# Nanobody mutations against the molybdopterin synthase sulfur carrier subunit

The target is a bacterial molybdopterin synthase sulfur carrier subunit.

Target sequence: MVTIHLFGMTKMLAGNQGTLSLSLHDGKRVKDLVSVIDAAYPKIGELLQKKKVLVSVNQEIAHEDLEVKDGDEIALLPPFAGGSEGC

Starting nanobody, numbered sequentially along the chain: EVQLVESGGGLVQPGGSLRLSCAASGFTISSSYMHWVRQAPGKGLEWIGRIDTGGSTKYAPSLKSLVTISRDNSKNTLYLQMNSLRAEDTATYYCVRFKPSPSTYGYPHWGQGTTVTVSS

The two are predicted to dock like this:
Amino acid sequence: MVTIHLFGMTKMLAGNQGTLSLSLHDGKRVKDLVSVIDAAYPKIGELLQKKKVLVSVNQEIAHEDLEVKDGDEIALLPPFAGGSEGC
Amino acid sequence: EVQLVESGGGLVQPGGSLRLSCAASGFTISSSYMHWVRQAPGKGLEWIGRIDTGGSTKYAPSLKSLVTISRDNSKNTLYLQMNSLRAEDTATYYCVRFKPSPSTYGYPHWGQGTTVTVSS
Repeated sequence: MVTIHLFGMTKMLAGNQGTLSLSLHDGKRVKDLVSVIDAAYPKIGELLQKKKVLVSVNQEIAHEDLEVKDGDEIALLPPFAGGSEGC
Repeated sequence: EVQLVESGGGLVQPGGSLRLSCAASGFTISSSYMHWVRQAPGKGLEWIGRIDTGGSTKYAPSLKSLVTISRDNSKNTLYLQMNSLRAEDTATYYCVRFKPSPSTYGYPHWGQGTTVTVSS
């Protein structure tokens, strides 16, 4: 089980959810996580595949072969100028 | 207030070198993981590398021999040295500061970017 933090466009495309909790199958790499996201949220998956959104794991931007462990903090990072969330 | 201001971009010839700066305010640069990211016109985001709190660096494999990240803690400034520049290195370059949180993971701070154009 991994926690994925969503911001900006990715949060909006997930119905304004700020986090997702996902289970990974056999593979536990960033590319496997992207595939799970793509299956559940195709519009977010498209952004990830086109590299319009970065993936970070525990404060590091991750390459696709990086192993993801239970309890890792993951974020999807769209580039937004002035991307503060209103309250 | 956290602020990141990139500078040093401009026009360079192929094969040239350029050093970009990122002046940080509102936090101590050595207390955060600092990253460089670039985006070529009409393309996706590309991670270049990062420097951790202890000064250890990591780079994208394709750029490892061409770039060097450093910092000057007395000036609270992050640097990106780029060598052997090519047309495909034309991009807007951003510095990015991650704000770790034990209970919440916040959106990282991005600078406004500095533009590098590699053209003959």

The structures and binding effects described here may be plausible, but all are computed and none is measured.

## Trial 1: Y107F+P108V

Y107F+P108V leaves predicted affinity about the same, so the starting design remains the running best. In the binder's CDR3 loop, Tyr107 rests against target Phe7, Leu77 and Pro78 and hydrogen-bonds to the backbone of Pro78 and Phe80. Phe107 lacks the hydroxyl and only grazes target Phe7 and Ser84, while Val108 keeps proline's contact with target Leu77. The contacts do not explain why the losses cost so little.

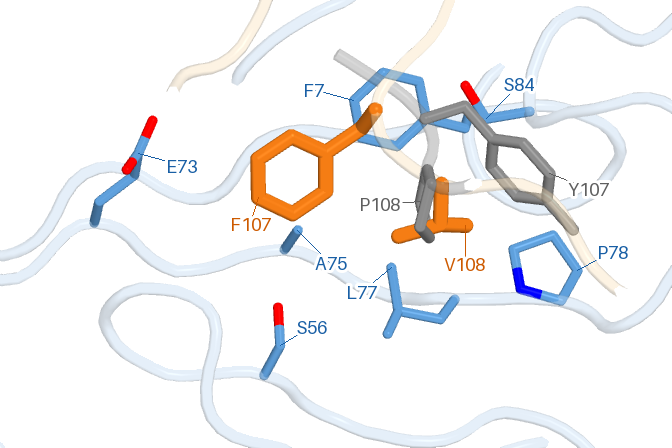
Y107F+P108V near target Phe7, Leu77 and Pro78, with old side chains in gray, new ones in orange and target residues in blue. In every panel, a dashed line is a polar contact in that particular model; the description keeps to bonds found in a majority of the models.

## Trial 2: Y33N+Y105F

Y33N+Y105F ties with the running best in silico and is not kept. In CDR1, Tyr33 lies against target Gln59 and Glu60, whereas the smaller Asn33 hardly reaches Gln59. In CDR3, Phe105 retains target His5 but exchanges tyrosine's Ala75 contact and Ser56 hydrogen bond for packing against Gln59 and Glu73. Neither tyrosine appears essential.

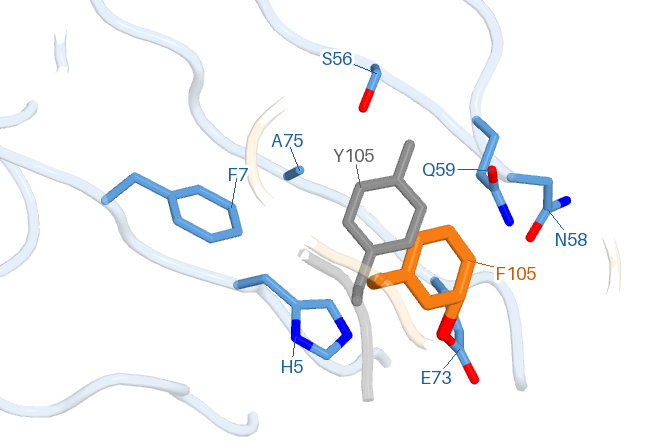
Y105F with target His5, Ser56, Gln59, Glu73 and Ala75.

## Trial 3: F98Q+P100F

With F98Q+P100F, predicted affinity falls, and the pair is dropped. Phe98 in CDR3 spans target Ser56, Gln59, Ile61 and Leu77. Gln98 contacts only Gln59, adding a hydrogen bond to its backbone, and binder Phe100 leans on that same residue. The polar bond probably does not repay the lost hydrophobic packing, although the two mutations are not tested apart.

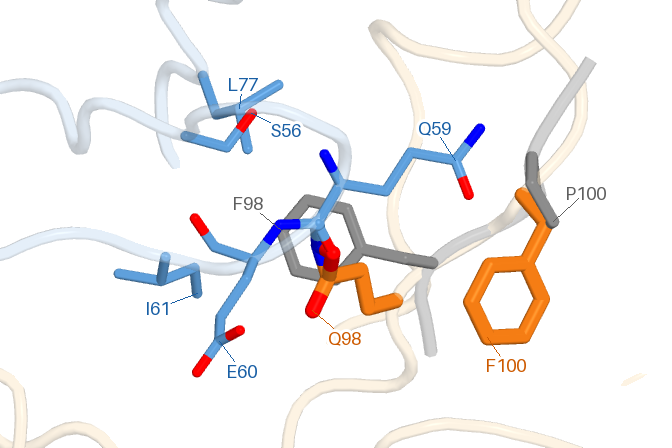
F98Q+P100F beside target Ser56, Gln59, Ile61 and Leu77.

## Trial 4: S32Y+Y107F

S32Y+Y107F comes out behind in the prediction. CDR1 position 32 makes no lasting target contact as either serine or tyrosine. Binder Phe107 sits against target Phe7 and Ala81, giving up Leu77, Pro78 and the hydrogen bonds to the target backbone. That loss may contribute, but Y107F is tolerated in trial 1, so the accompanying mutation seems to matter.

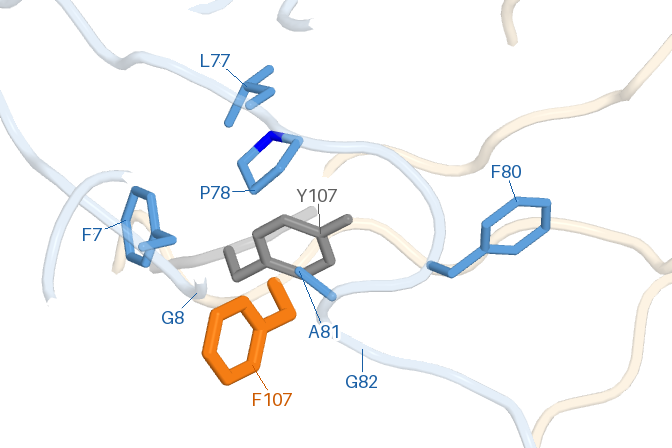
Y107F among target Phe7, Leu77, Pro78, Phe80 and Ala81.

## Trial 5: F98R+G106Y

Predicted affinity falls sharply with F98R+G106Y. The complex cannot be modelled reliably, so the new contacts are unknown. Arginine brings a charge to where binder Phe98 covers the hydrophobic target residues Ile61 and Leu77. Tyrosine adds bulk where the flexible Gly106 of CDR3 skims target Phe7. Either could disrupt the fit.

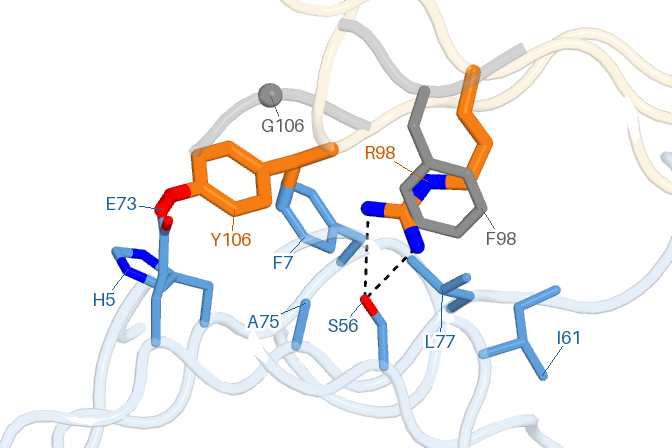
F98R+G106Y with target Phe7, Ser56, Ile61 and Leu77.

## Trial 6: F98S+Y107L

F98S+Y107L underperforms the running best in silico. The pair removes two CDR3 rings that both touch target Leu77 and together reach from Ile61 to Phe7. Smaller side chains plausibly cannot cover this surface, but the binder's placement is too uncertain to confirm that.

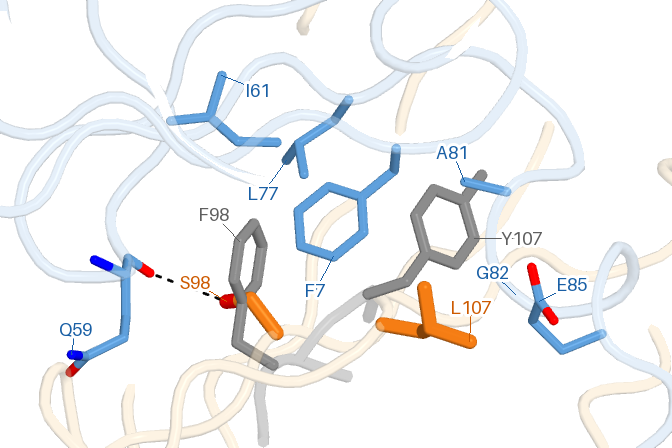
F98S+Y107L near target Phe7, Gln59, Ile61 and Leu77.

## Trial 7: R50W+F98N

R50W+F98N is far inferior by the score. Arg50 in CDR2 forms a salt bridge with target Glu60, which neutral tryptophan cannot reproduce, and asparagine is a small, polar substitute for binder Phe98. Losing both charge pairing and hydrophobic cover is a likely cause, though no dependable pose emerges to check it against.

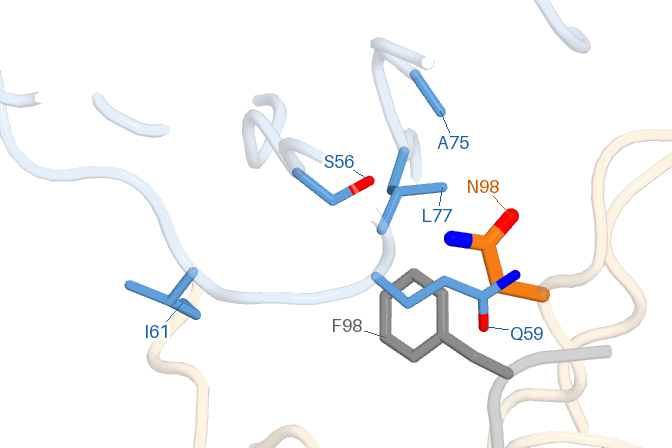
F98N with target Ser56, Gln59, Ile61 and Leu77.

## Trial 8: K58N+P100L

The prediction puts K58N+P100L behind the running best. Lys58 in CDR2 brushes target Glu60, and asparagine loses even that. Binder Leu100 meets target Gln59 more fully than proline does, but Tyr107, further along CDR3, lets go of target Leu77 and Pro78. A local gain may thus be outweighed elsewhere in the loop.

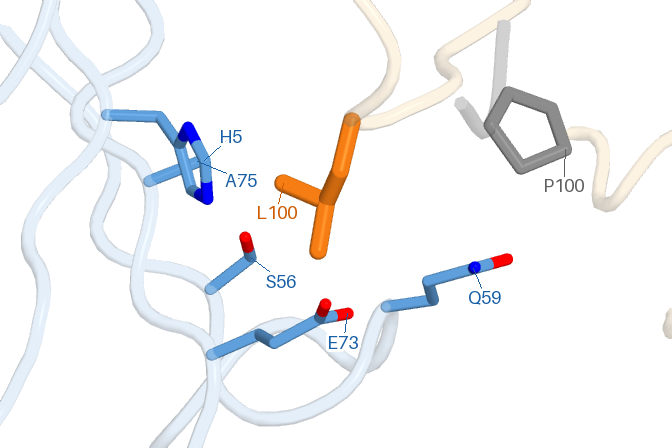
P100L near target His5, Ser56 and Gln59, with the old binder laid onto the new pose.

## Trial 9: Y33W+R50G

Predicted affinity falls with Y33W+R50G. Binder Trp33 covers target Gln59 and Glu60 as tyrosine does, but Gly50 has no side chain to pair with Glu60. Binder Lys58 now touches that glutamate, while Tyr107 loses its contact with target Leu77 and its bond to Phe80. The missing salt bridge is a plausible cause, consistent with trial 7.

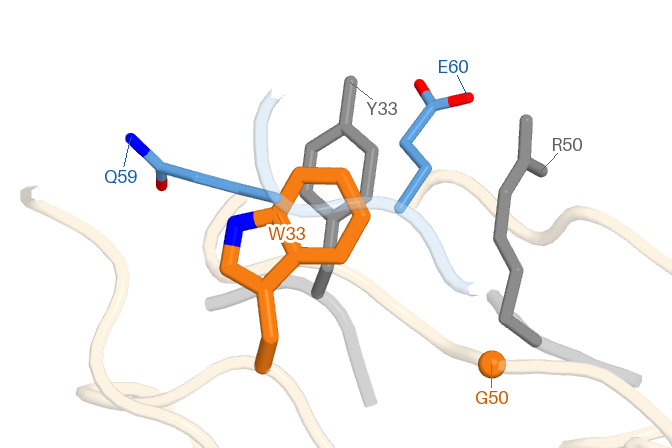
Y33W+R50G beside target Gln59 and Glu60.

## Trial 10: K58N+T104S

In silico, K58N+T104S underperforms. Binder position 58 again loses its faint touch on target Glu60, and CDR3 position 104 has no stable contact before or after. Binder Tyr107 also loses its hydrogen bond to the backbone of target Phe80. These small changes offer no clear explanation.

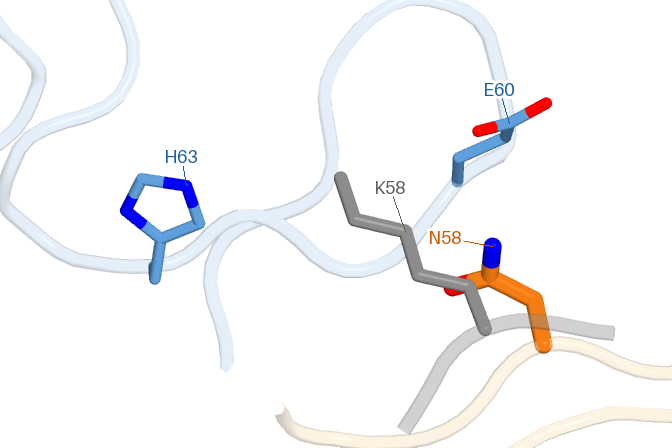
K58N with target Glu60 and His63.

## Trial 11: H35Q+F98S

H35Q+F98S is inferior by the score, and the starting design is still the running best. His35 in CDR1 bonds to the backbone of target Gln59 and touches Glu60 and Ile61, while Gln35 keeps only Ile61. Binder Ser98 scarcely reaches target Gln59, leaving the rest of phenylalanine's patch. New contacts from binder Pro108 and Trp110 apparently cannot offset these losses and a loosened Tyr107.

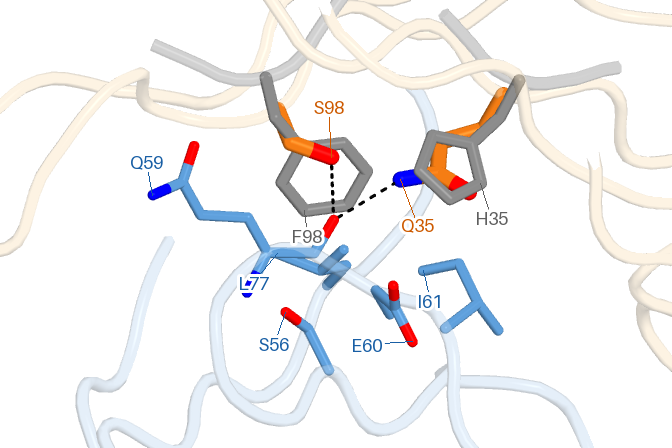
H35Q+F98S near target Gln59, Glu60, Ile61 and Leu77.

## Trial 12: P100Y+P108V

With P100Y+P108V, predicted affinity rises, and both mutations enter the running best. Binder Pro100 only brushes target Gln59. Tyr100 lies across the target's strand residues His5, Ser56, Glu73, Ile74 and Ala75, as well as Gln59. It hydrogen-bonds to Ser56 and the backbone of Asn58, Gln59 and Glu73, and its own backbone bonds to Gln59. Binder Val108 adds target Phe7 to its Leu77 contact.

The pose shifts, bringing framework Trp110 onto target Pro78 while binder Tyr107 eases off Phe7. Tyrosine seems to suit position 100 because it offers both a ring for the strand surface and a hydroxyl for nearby polar groups. Phenylalanine and leucine there, in other pairings, pack only against Gln59. Even so, this trial does not separate Tyr100 from Val108.

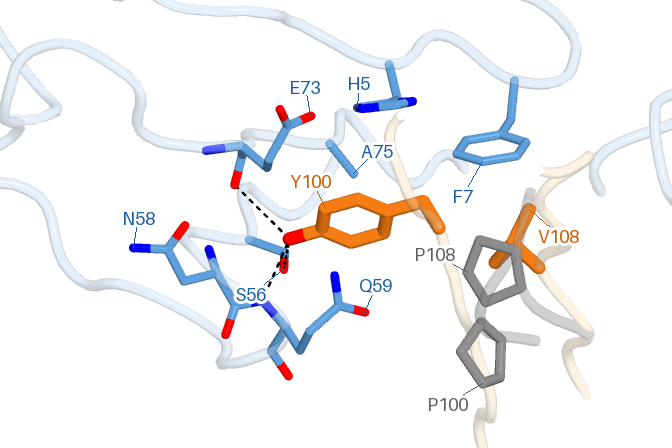
P100Y+P108V among target His5, Phe7, Ser56, Gln59 and Glu73, with the old binder laid onto the new pose.

## Trial 13: P102R+G106S

P102R+G106S outperforms the running best in silico and is carried forward with P100Y+P108V. In CDR3, Pro102 touches target Glu73, whereas Arg102 rests on the strand residue Thr3, with no salt bridge seen. Binder Ser106 turns glycine's glancing touch on target Phe7 into steady packing, though Tyr100 loses its bond to the Glu73 backbone. Wider coverage or a less flexible loop could explain the gain, which belongs to the pair.

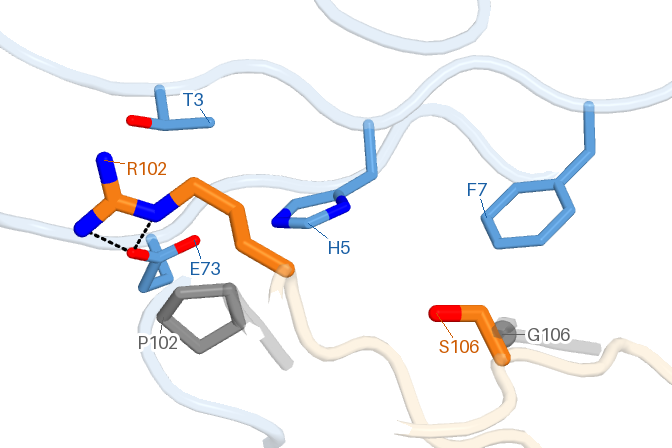
P102R+G106S with target Thr3, His5, Phe7 and Glu73.

## Trial 14: H35W+V108N

H35W+V108N comes out behind the new running best in the prediction. Binder His35 by now only grazes target Ile61, while Trp35 reaches Leu54, Ser56, Glu60, Ile61 and Leu77. Binder Asn108 keeps valine's contacts and bonds to the backbone of target Pro78. However, binder Phe98 loses Ser56 and Ile61, and Trp110 loses Leu54. The large indole appears to displace neighbours from surface they already cover.

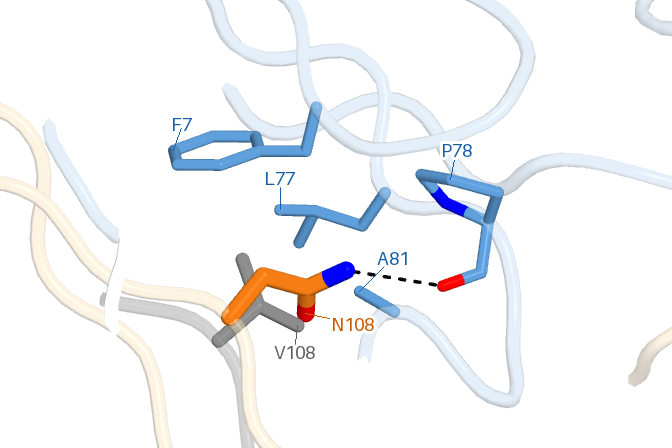
V108N beside target Phe7, Leu77 and Pro78.

## Trial 15: K99Q+S101H

By the score, K99Q+S101H is inferior to the running best. Both CDR3 positions are marginal to the interface. Lys99 skims target Phe7 and Gln59, and Gln99 only the latter. Ser101 skims target His5, and His101 adds a faint touch on Glu73. Binder Arg102 loses target Thr3, which suggests an indirect effect on loop shape.

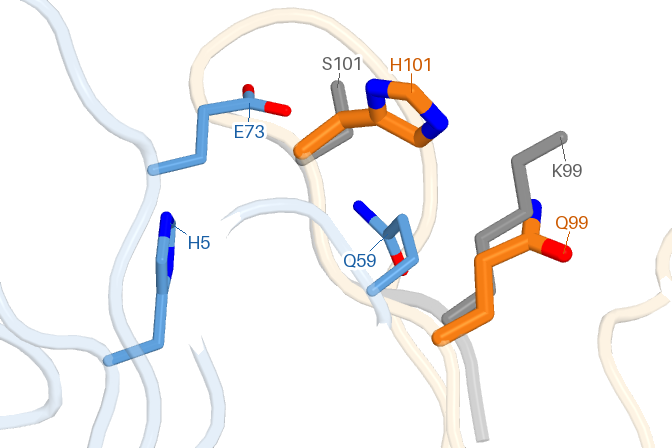
K99Q+S101H near target His5, Gln59 and Glu73.

## Trial 16: Y100I+V108Y

Predicted affinity falls with Y100I+V108Y. Binder Ile100 still touches target His5, Phe7 and Ala75 and keeps its main-chain bond to Gln59, but its side chain cannot make tyrosine's hydrogen bonds. Binder Tyr108 adds bonds to the backbone of target Leu77 and Pro78, and it and its neighbours engage the target's C-terminal tail. Contacts with a probably flexible tail may be poor compensation for the network around Tyr100.

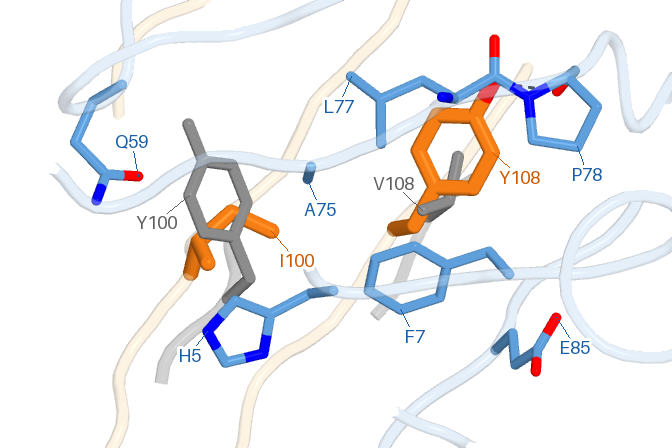
Y100I+V108Y with target His5, Phe7, Gln59, Leu77, Pro78 and Glu85.

## Trial 17: Y100S+V108N

Y100S+V108N underperforms in silico and is set aside. Of tyrosine's broad footprint, binder Ser100 retains only target His5. Binder Asn108 gains target Phe80 and a bond to the Pro78 backbone, and Tyr33 returns to target Gln59. Serine's hydroxyl presumably sits on too short a side chain to stand in for tyrosine's, although Asn108 may share the blame.

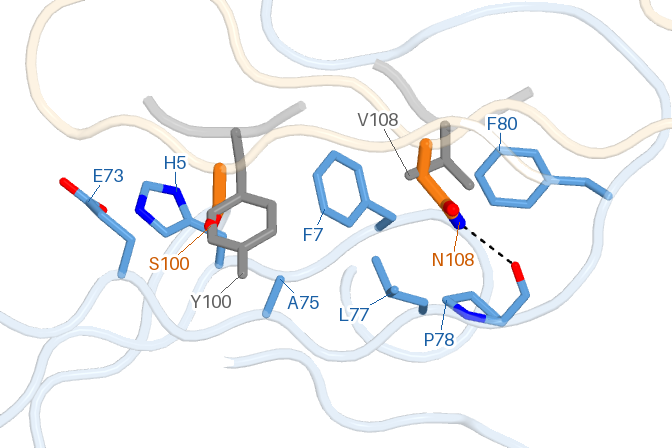
Y100S+V108N among target His5, Phe7, Leu77, Pro78 and Phe80.

## Trial 18: Y107G+V108Y

Y107G+V108Y comes out far behind in the prediction. Binder Tyr107 has only a light touch on target Phe7, which glycine loses, while Tyr108 extends valine's contacts to Pro78 and Phe80 and bonds to the target backbone. The pose shifts: binder Tyr100 leaves target His5 and Ser56 and bonds to Glu73, and Tyr105 takes over the Ser56 bond. Tyr107 may support the loop's shape, or the bulk of Tyr108 may push the loop out of place.

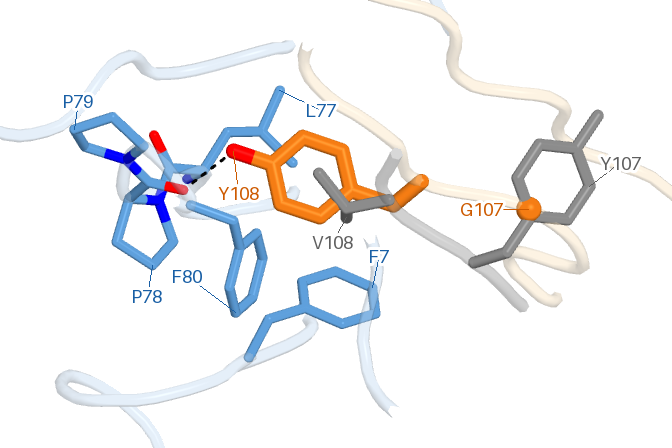
Y107G+V108Y near target Phe7, Leu77, Pro78 and Phe80.

## The design with P100Y+P102R+G106S+P108V

The overall best is the design from trial 13. Its predicted affinity is far above that of the start, and its interface is modelled with confidence.

Final sequence: EVQLVESGGGLVQPGGSLRLSCAASGFTISSSYMHWVRQAPGKGLEWIGRIDTGGSTKYAPSLKSLVTISRDNSKNTLYLQMNSLRAEDTATYYCVRFKYSRSTYSYVHWGQGTTVTVSS

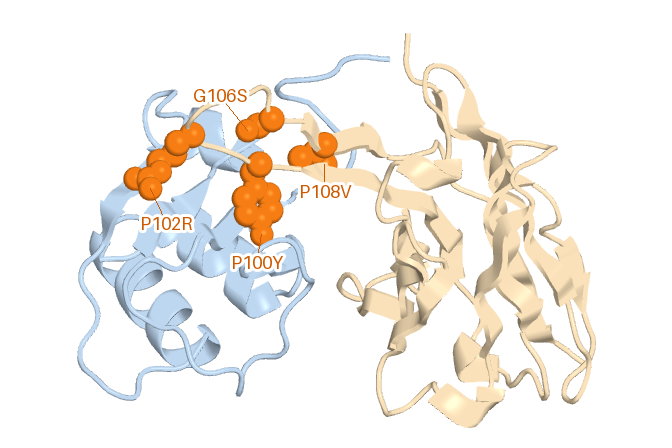
The whole final complex, with the target in pale blue, the binder in pale orange and the side chains of P100Y+P102R+G106S+P108V as orange spheres.

## What this target wants from a binder

The predictions favor two aromatic anchors in CDR3. Phe98 supplies a hydrophobic ring over target Ser56, Gln59, Ile61 and Leu77. Tyr100 covers the strand surface around target His5 and Ala75 while hydrogen-bonding to Ser56, Asn58 and Gln59. Around them, the favored design has compact Ser106 and Val108 against target Phe7, and the long Arg102 reaching Thr3.

Outside CDR3, the predictions favor keeping the positive charge of Arg50 opposite target Glu60. The framework adds largely hydrophobic contacts, none tested by mutation: Val37, Leu45 and Trp110 gather on target Leu54, and Trp47 meets Ile61. Leu45 and Trp110 also hydrogen-bond to the target backbone at Lys51 and Pro78, respectively.

The predictions disfavor designs with a polar or charged residue at binder position 98, isoleucine or serine in place of Tyr100, loss of Arg50, tryptophan at 35, or glycine at 107 beside tyrosine at 108. Because all mutations come in pairs, these preferences for single positions are inferences. In these models, extra contacts do not pay when they come at the expense of Phe98 or Tyr100.